# Fitting a nanobody loop to an exposed β-strand

An exposed β-strand poses a double chemical problem. Its backbone needs hydrogen-bond partners in the right register, while the oily and polar side chains around it need neighbors of matching shape and character. Here the strand belongs to a response regulator transcription factor from Mucilaginibacter, and the binder is a nanobody.

Target sequence, possibly one domain of the protein: MNCFIIDDEPYSIDTLSSYIQETSSLTLVGSSSSAVDGMSKVLNAGDVDLVFLDVDMPTLSGIEIAKLLPQNISVIFCTAHARYAVKAFDVQAQDFLLKPVSFPRFLQAVNKVMASRHNVHQGNIDFQADALFINPGVKGKFVQITLHNILYIEGLKNYVLIHTNDGKNFITYLTMSEIQRSLTDKGFLRIHKSYIINKSKIVAIEGNTVKIEHDIDLPIGTTYREFFLQEITKFTLQSKRKN

Starting nanobody: QVQLVESGGGLVQAGGSLRLSCAASGRTSSINNMGWFRQAPGKEREIVGAIEWSDGSTYYADSVRGRVTISRDYAQNTVYLQMNSLKPEDTAVYYCAAITEIVINGWYDREFYQYWGQGTQVTVSS

Backbone model:
């Protein structure tokens, strides 16, 4: 595969170039530190298969560049900002790499691209394991949210707020019941009419309050308490200490 | 936190043009959407238009469609509202607003906007 890098940080270009050189199935055909220059070079070359693309660049965002590229060119975003994961899915990027990029993660992303190009052109959905998918009401468009990043989900009258580890919240028109059904057997518990929590993020349970990561306290609703305690006691060790 | 400062309001004759600016400061890397709202005396605050920061997608209210353009300057963290063919009915206080949450759909919904500017008066004389 012929690769091109567009990133305004020289260190990022150097890192990705080194990784490409160590990967025998890849050939680096160019790079650019300029969004506009990089896009022009990719389009004029005619033989680029894969672009490693920074999102947050001066003058033209990587999301805009991805929309303008021919559909036969695969895109892997490489950025310091996890908030762009949703936007990367909107433009059908093959993967999303969070800086600093490790070589194993780089190889995983490249292998996804190679598998996708071998099997099916366009229409393949690339999943991270254990993700929530949301259709915003646009045909063929899906928003992916990695379940591991979710702390809890908060219900508001007509929409929900999905709270994540990095402080990037997602707002969407869904009901708590719809999200609860999508998360069945995925490690989430509804604890209140307005709260669904990620079990893996529980720090402590004190009375009618669940304490989760980042010093967040959430109330357990009266009608949810019995089921919640049943689920939690299944995984509770009893200390042998007298108290 | 995000701070928003509007400028460019004033008095203009009907049929004229005016360009509003909204400069964002603070944690501007967290901004996902920016919008323009207006409030005429005795009326509710209503959307004029909005822009999605990462891809430049725009929304315009039907009452202003074809007469306004929203644009952005990445380097200056600034959003512009170009208003043309102004009518006396466009007289209002114009507010800039921002969303820092990732809005999957409905980023033109007033309820999603978290940060608001002080507003700038636009007056269109007949």
């Amino acid at each position: 595969m012929n690769c091109f890098i567009i990133d305004d940080e020289p260190y990022s270009i150097d890192t990705l170039s080194s990784y490409i050189q160590e990967t025998s199935s890849l050939t680096l055909v160019g790079s650019s530190s300029s969004a506009v220059d990089g896009m022009s070079k990719v389009l004029n070359a005619g033989d680029v298969d894969l672009v490693f693309l920074d999102v947050d660049m001066p003058t033209l965002s990587g999301i805009e560049i991805a929309k303008l590229l021919p559909q036969n060119i695969s895109v892997i975003f490489c950025t310091a900002h996890a908030r762009y994961a949703v936007k990367a899915f909107d433009v059908q990027a093959q993967d999303f790499l969070l800086k600093p990029v490790s070589f194993p993660r780089f190889l995983q992303a490249v292998n996804k691209v190679m598998a996708s190009r071998h099997n099916v052109h366009q229409g393949n959905i690339d999943f991270q394991a254990d993700a929530l998918f949301i259709n915003p009401g646009v045909k063929g468009k899906f928003v992916q949210i990695t379940l591991h990043n979710i702390l809890y989900i908060e219900g508001l009258k007509n929409y929900v707020l999905i709270h994540t580890n990095d402080g990037k919240n997602f707002i969407t028109y869904l009901t708590m019941s719809e999200i609860q059904r999508s998360l069945t057997d995925k490690g989430f518990l509804r604890i209140h009419k307005s709260y669904i929590i990620n079990k893996s993020k529980i720090v402590a349970i004190e009375g009618n309050t669940v304490k989760i990561e980042h010093d967040i306290d959430l109330p357990i609703g009266t009608t949810y308490r019995e089921f919640f305690l049943q689920e939690i006691t299944k995984f509770t060790l009893q200390s042998k200490r007298k108290n | 936190q995000v701070q928003l400062v509007e400028s460019g309001g004033g008095l203009v004759q009907a049929g004229g043009s005016l360009r509003l600016s909204c400069a964002a400061s603070g944690r501007t890397s967290s901004i996902n959407n920016m919008g323009w709202f207006r409030q005429a005396p005795g009326k509710e605050r209503e959307i004029v238009g909005a822009i999605e920061w990462s891809d430049g997608s725009t929304y315009y209210a039907d009452s202003v469609r074809g007469r306004v353009t929203i644009s952005r300057d990445y380097a200056q963290n600034t959003v512009y509202l170009q208003m043309n063919s102004l009518k006396p009915e466009d007289t209002a206080v114009y507010y800039c607003a921002a969303i820092t949450e990732i809005v999957i759909n409905g980023w033109y919904d007033r309820e999603f906007y978290q940060y608001w500017g002080q507003g700038t008066q636009v007056t269109v004389s007949s």

All structures here are predicted, and every verdict on binding is calculated from them rather than measured. Numbering runs sequentially along each chain, without an antibody scheme.

At the start, the binder's CDR3 loop lies along the strand. Its I102 makes backbone hydrogen bonds with target N169 and I171, and its I104 makes another with I171. Each variant is built on and compared with the template, meaning the best design so far.

## CDR1, CDR2 and their CDR3 neighbors

What happens when S30V, N32F, D55V and I102T are combined? The variant is a poorer predicted binder, with no reliable placement on the target. In the template, binder S30 and D55 make no lasting contact and N32 only grazes target R83, whereas I102 rests against target R83, K168 and F170. Threonine offers less hydrophobic surface there, which may matter, but any of the four changes could be responsible.

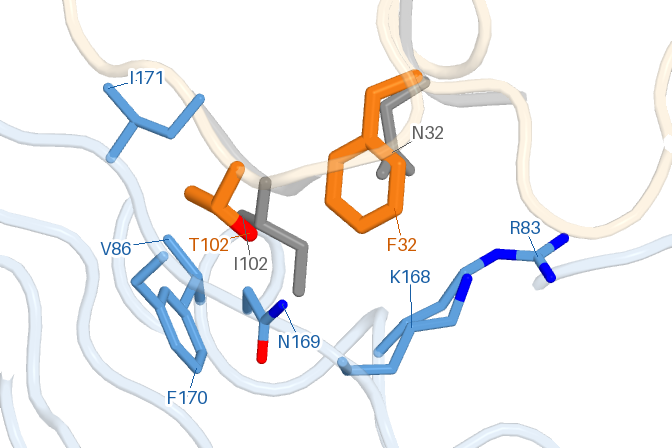
I102T and N32F are laid onto the earlier pose near target R83, K168 and F170, with old side chains gray, new ones orange and target residues blue. Only one of the repeated predictions is pictured each time, with dashes for its possible hydrogen bonds; the discussion ignores those that don't recur across predictions.

How do E52L, D55A, G106R and F112Y fare together? They give a poorer predicted binder, again without a trustworthy pose. E52L removes a CDR2 negative charge from beside target K87, and G106R adds bulk where glycine brushes target Y173. F112Y alters a ring that lies against target Y159, I171 and Y173, while D55 has no regular partner. The effects cannot be separated.

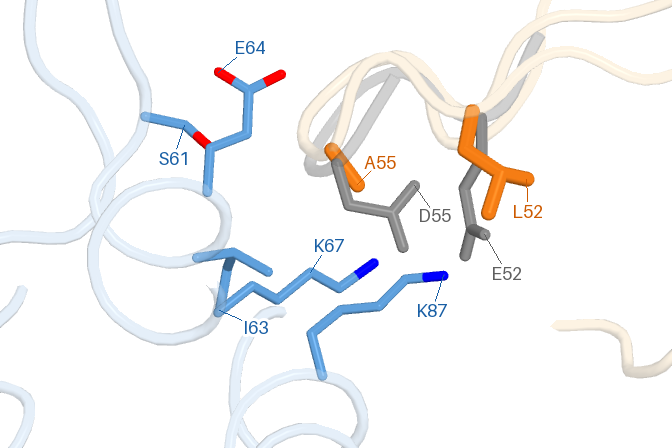
D55A and E52L are laid onto the earlier pose near target E64, K67 and K87.

## CDR3 and the surface around I171 and Y173

What does E111R do alone? Reversing this charge yields a poorer predicted binder. The binder's glutamate only skims target Y159, and the arginine variant has no dependable pose, so the contacts leave the loss unexplained.

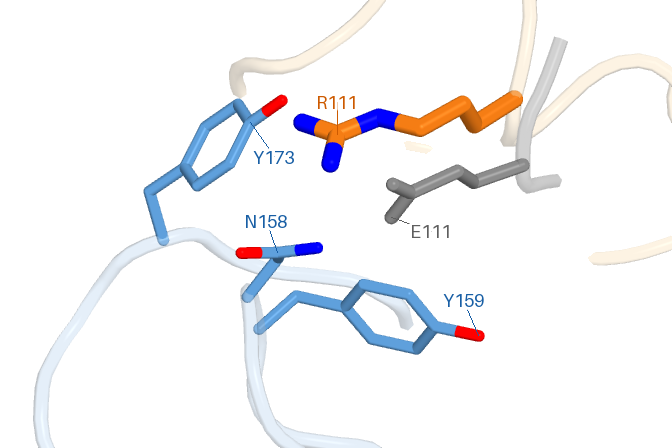
E111R is shown with target N158, Y159 and Y173.

How does the loop respond to V103I? The result is a poorer predicted binder. Binder V103 leans on target I171, between the two residues that pair with the strand. Isoleucine adds just one carbon, yet this variant cannot be placed with confidence, and the old contact does not reveal why.

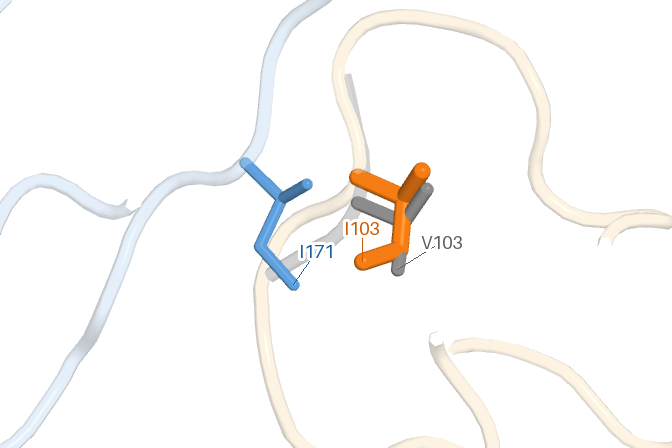
V103I is shown with target I171.

And V103E, at the same position? This too is a poorer predicted binder whose pose is uncertain. A carboxylate is plausibly a bad neighbor for the hydrocarbon of target I171, although charge cannot explain the isoleucine result.

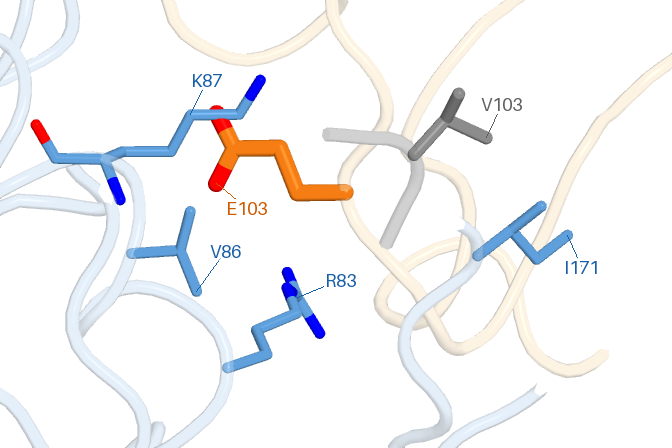
V103E is laid onto the earlier pose near target R83, K87 and I171.

What follows from Y108D? A better predicted binder emerges and becomes the template. Neither tyrosine nor aspartate at this CDR3 position holds a steady contact with the target. The pose shifts, however, and binder V103 loses its contact with target I171. The benefit is presumably indirect, perhaps through the loop's shape or charge.

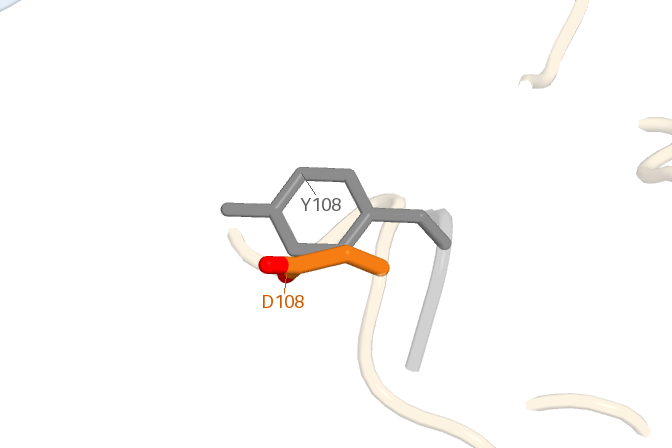
Y108D is shown with no target residue close enough to draw.

What comes of combining I99Q, N105D, D109L and F112A? The variant is a poorer predicted binder and lacks a credible pose. In the template, binder N105 lies against target P136 and Y173, hydrogen-bonding to T172 and the Y173 backbone. Binder D109 also hydrogen-bonds to Y173, F112 covers target Y159, I171 and Y173, and I99 just reaches I171. Leucine cannot supply the D109 bond and alanine has no ring, so Y173 may lose several supports at once, though no single change can be blamed.

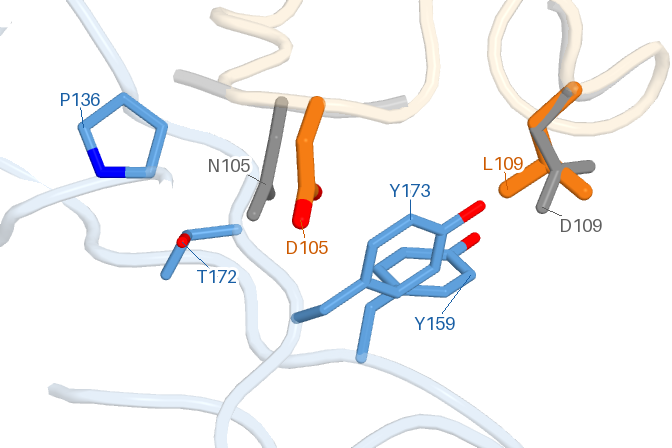
N105D and D109L are laid onto the earlier pose near target P136, T172 and Y173.

What is the effect of I104V? Predicted binding is about the same, so the template keeps isoleucine. That side chain nestles among target I134, P136, V143, F170 and T172. Valine gives up P136, picks up I171 and retains the other contacts, along with the backbone hydrogen bond. This mostly hydrophobic hollow appears to accept either branched residue.

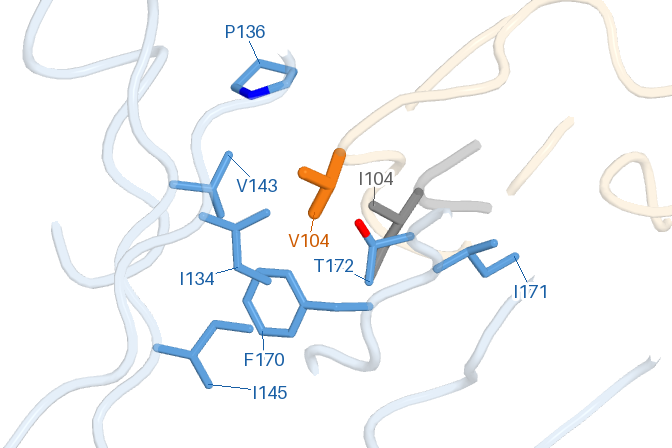
I104V is shown with target I134, P136, V143, F170 and T172.

How does F112Y fare by itself? It makes a poorer predicted binder, with no convincing pose. The binder's phenylalanine sits against target Y159, I171 and Y173, and tyrosine differs only by a hydroxyl. That group may crowd the site or lack a hydrogen-bond partner. It could also have contributed to the earlier combination containing F112Y.

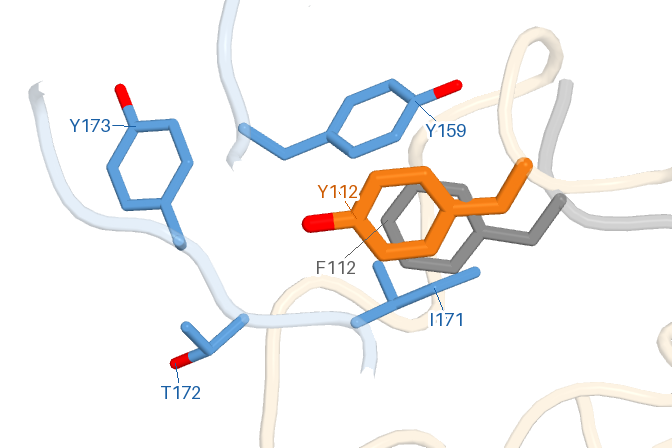
F112Y is shown with target Y159, I171 and Y173.

## The L161 patch and the length of CDR3

What does E101Y bring? This variant is a better predicted binder and takes over as the template. Tyrosine touches the same target residues as glutamate, L161, N169 and I171, while binder V103 regains its contact with I171. A broad, uncharged ring probably covers the two aliphatic side chains better than a carboxylate can.

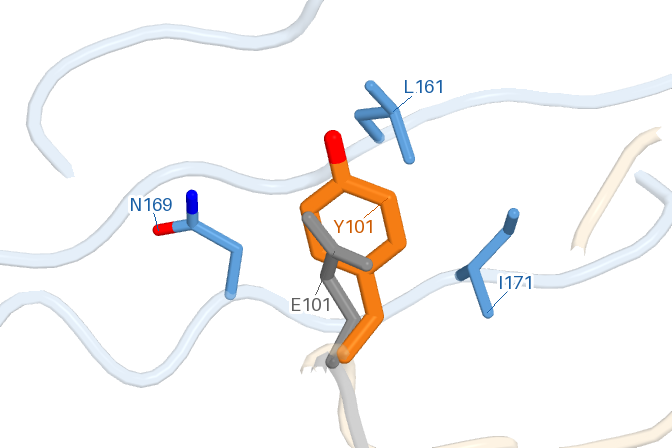
E101Y is shown with target L161, N169 and I171, with the old binder laid onto the new pose.

Where does Y101V lead? It leads to a poorer predicted binder. Valine still reaches target L161, N169 and I171, but the pose moves. Hydrophobic character alone seems insufficient, which suggests that the ring's size or flatness matters.

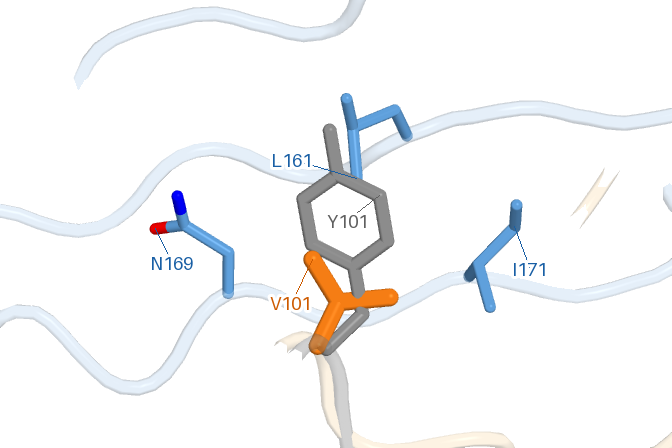
Y101V is shown with target L161, N169 and I171.

What happens when S57N, V103I, N105D and E111R arrive together? They produce a better predicted binder, and all four pass into the template. The pose shifts, and binder R111 now hydrogen-bonds to target N158 and lies along Y159, where glutamate only brushed K157 and Y159. Binder I103 keeps the contact with target I171. D105 stays against target P136 and Y173 but loses the hydrogen bonds that asparagine made. Position 57, in CDR2, has no persistent contact either way.

Arginine's long reach and hydrogen-bond donors make it an appealing explanation, but no variant isolates its contribution here. Both E111R and V103I lowered predicted binding when made alone in the starting nanobody, so their effects appear to depend on the surrounding sequence.

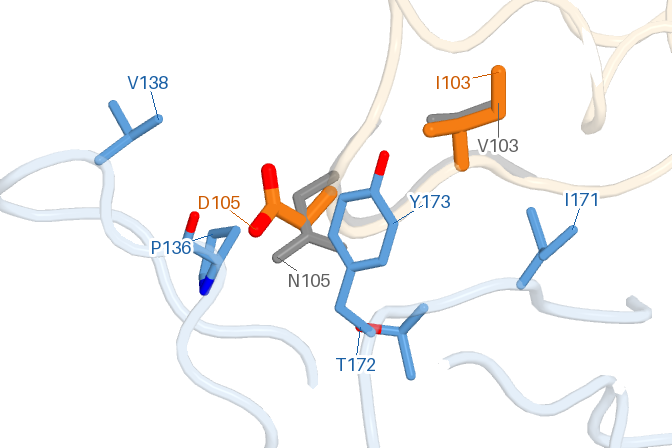
N105D and V103I are shown with target P136, I171, T172 and Y173.

## The interface rim and the base of CDR3

What about N33D? The variant ranks as a poorer predicted binder. This CDR1 position has no lasting target contact as either asparagine or aspartate, so the contacts offer no explanation.

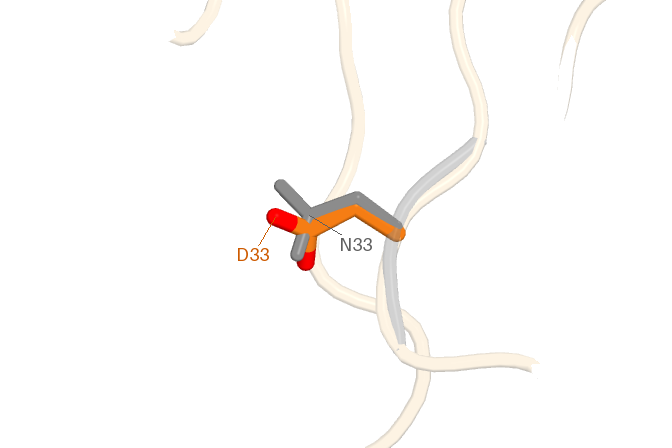
N33D is shown with the old binder laid onto the new pose and no target residue close enough to draw.

How does I99T turn out? It gives a better predicted binder and is carried into the template. Isoleucine at the base of CDR3 makes only glancing contact with target I171, and threonine makes no steady contact at all. Binder Y101 also lets go of target N169. These losses do not explain the gain, though a smaller residue might let the loop settle more comfortably.

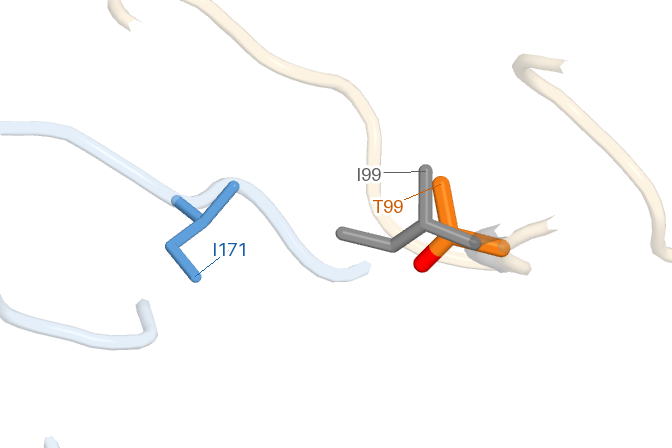
I99T is shown with target I171.

What does Y101R do? The outcome is a poorer predicted binder, so tyrosine stays. Arginine still lies against target L161 and I171, and binder D105 gains a contact with target T172. As with glutamate, a flexible, charged side chain seems to suit this hydrophobic patch less well than a ring.

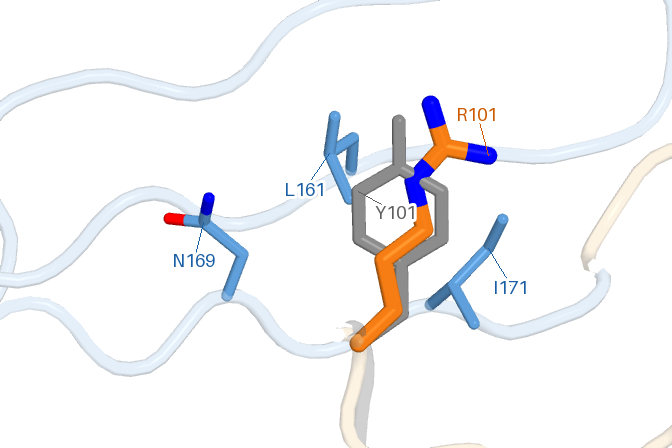
Y101R is shown with target L161, N169 and I171.

## What this target wants from a binder

The best design carries S57N, I99T, E101Y, V103I, N105D, Y108D and E111R. It is a far better predicted binder than the starting nanobody, and its interface is modelled with confidence.

Final nanobody: QVQLVESGGGLVQAGGSLRLSCAASGRTSSINNMGWFRQAPGKEREIVGAIEWSDGNTYYADSVRGRVTISRDYAQNTVYLQMNSLKPEDTAVYYCAATTYIIIDGWDDRRFYQYWGQGTQVTVSS

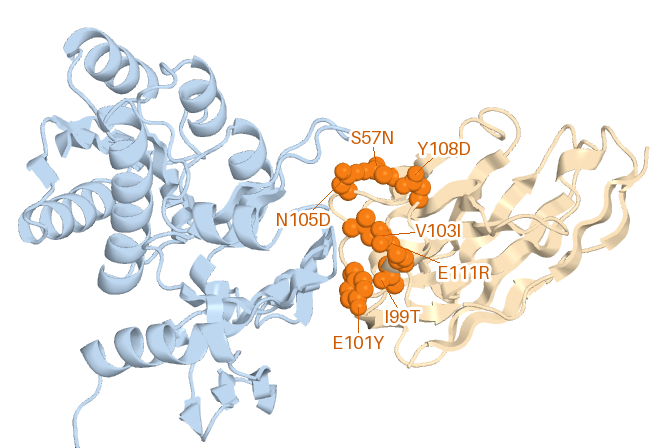
The whole final complex is shown with the target pale blue, the binder pale orange and side chains that differ from the start as orange spheres.

The predictions favor a CDR3 that pairs its backbone with target N169 and I171 through binder positions 102 and 104. Branched hydrophobic side chains accompany that pairing: I102 against target K168 and F170, I103 against I171, and isoleucine or valine at 104 among I134, V143 and F170.

They also favor rings on either side, with tyrosine at binder 101 over target L161 and I171, and phenylalanine at 112 against Y159, I171 and Y173. At the rim, binder D105 rests on target P136 and Y173, D109 hydrogen-bonds to Y173, and R111 bonds to N158, though their individual worth in this design is untested. Away from steady contact, aspartate at 108 and threonine at 99 are preferred.

In the backgrounds tried, the predictions argue against valine or a charged residue at binder 101, glutamate at 103, tyrosine at 112 and aspartate at 33.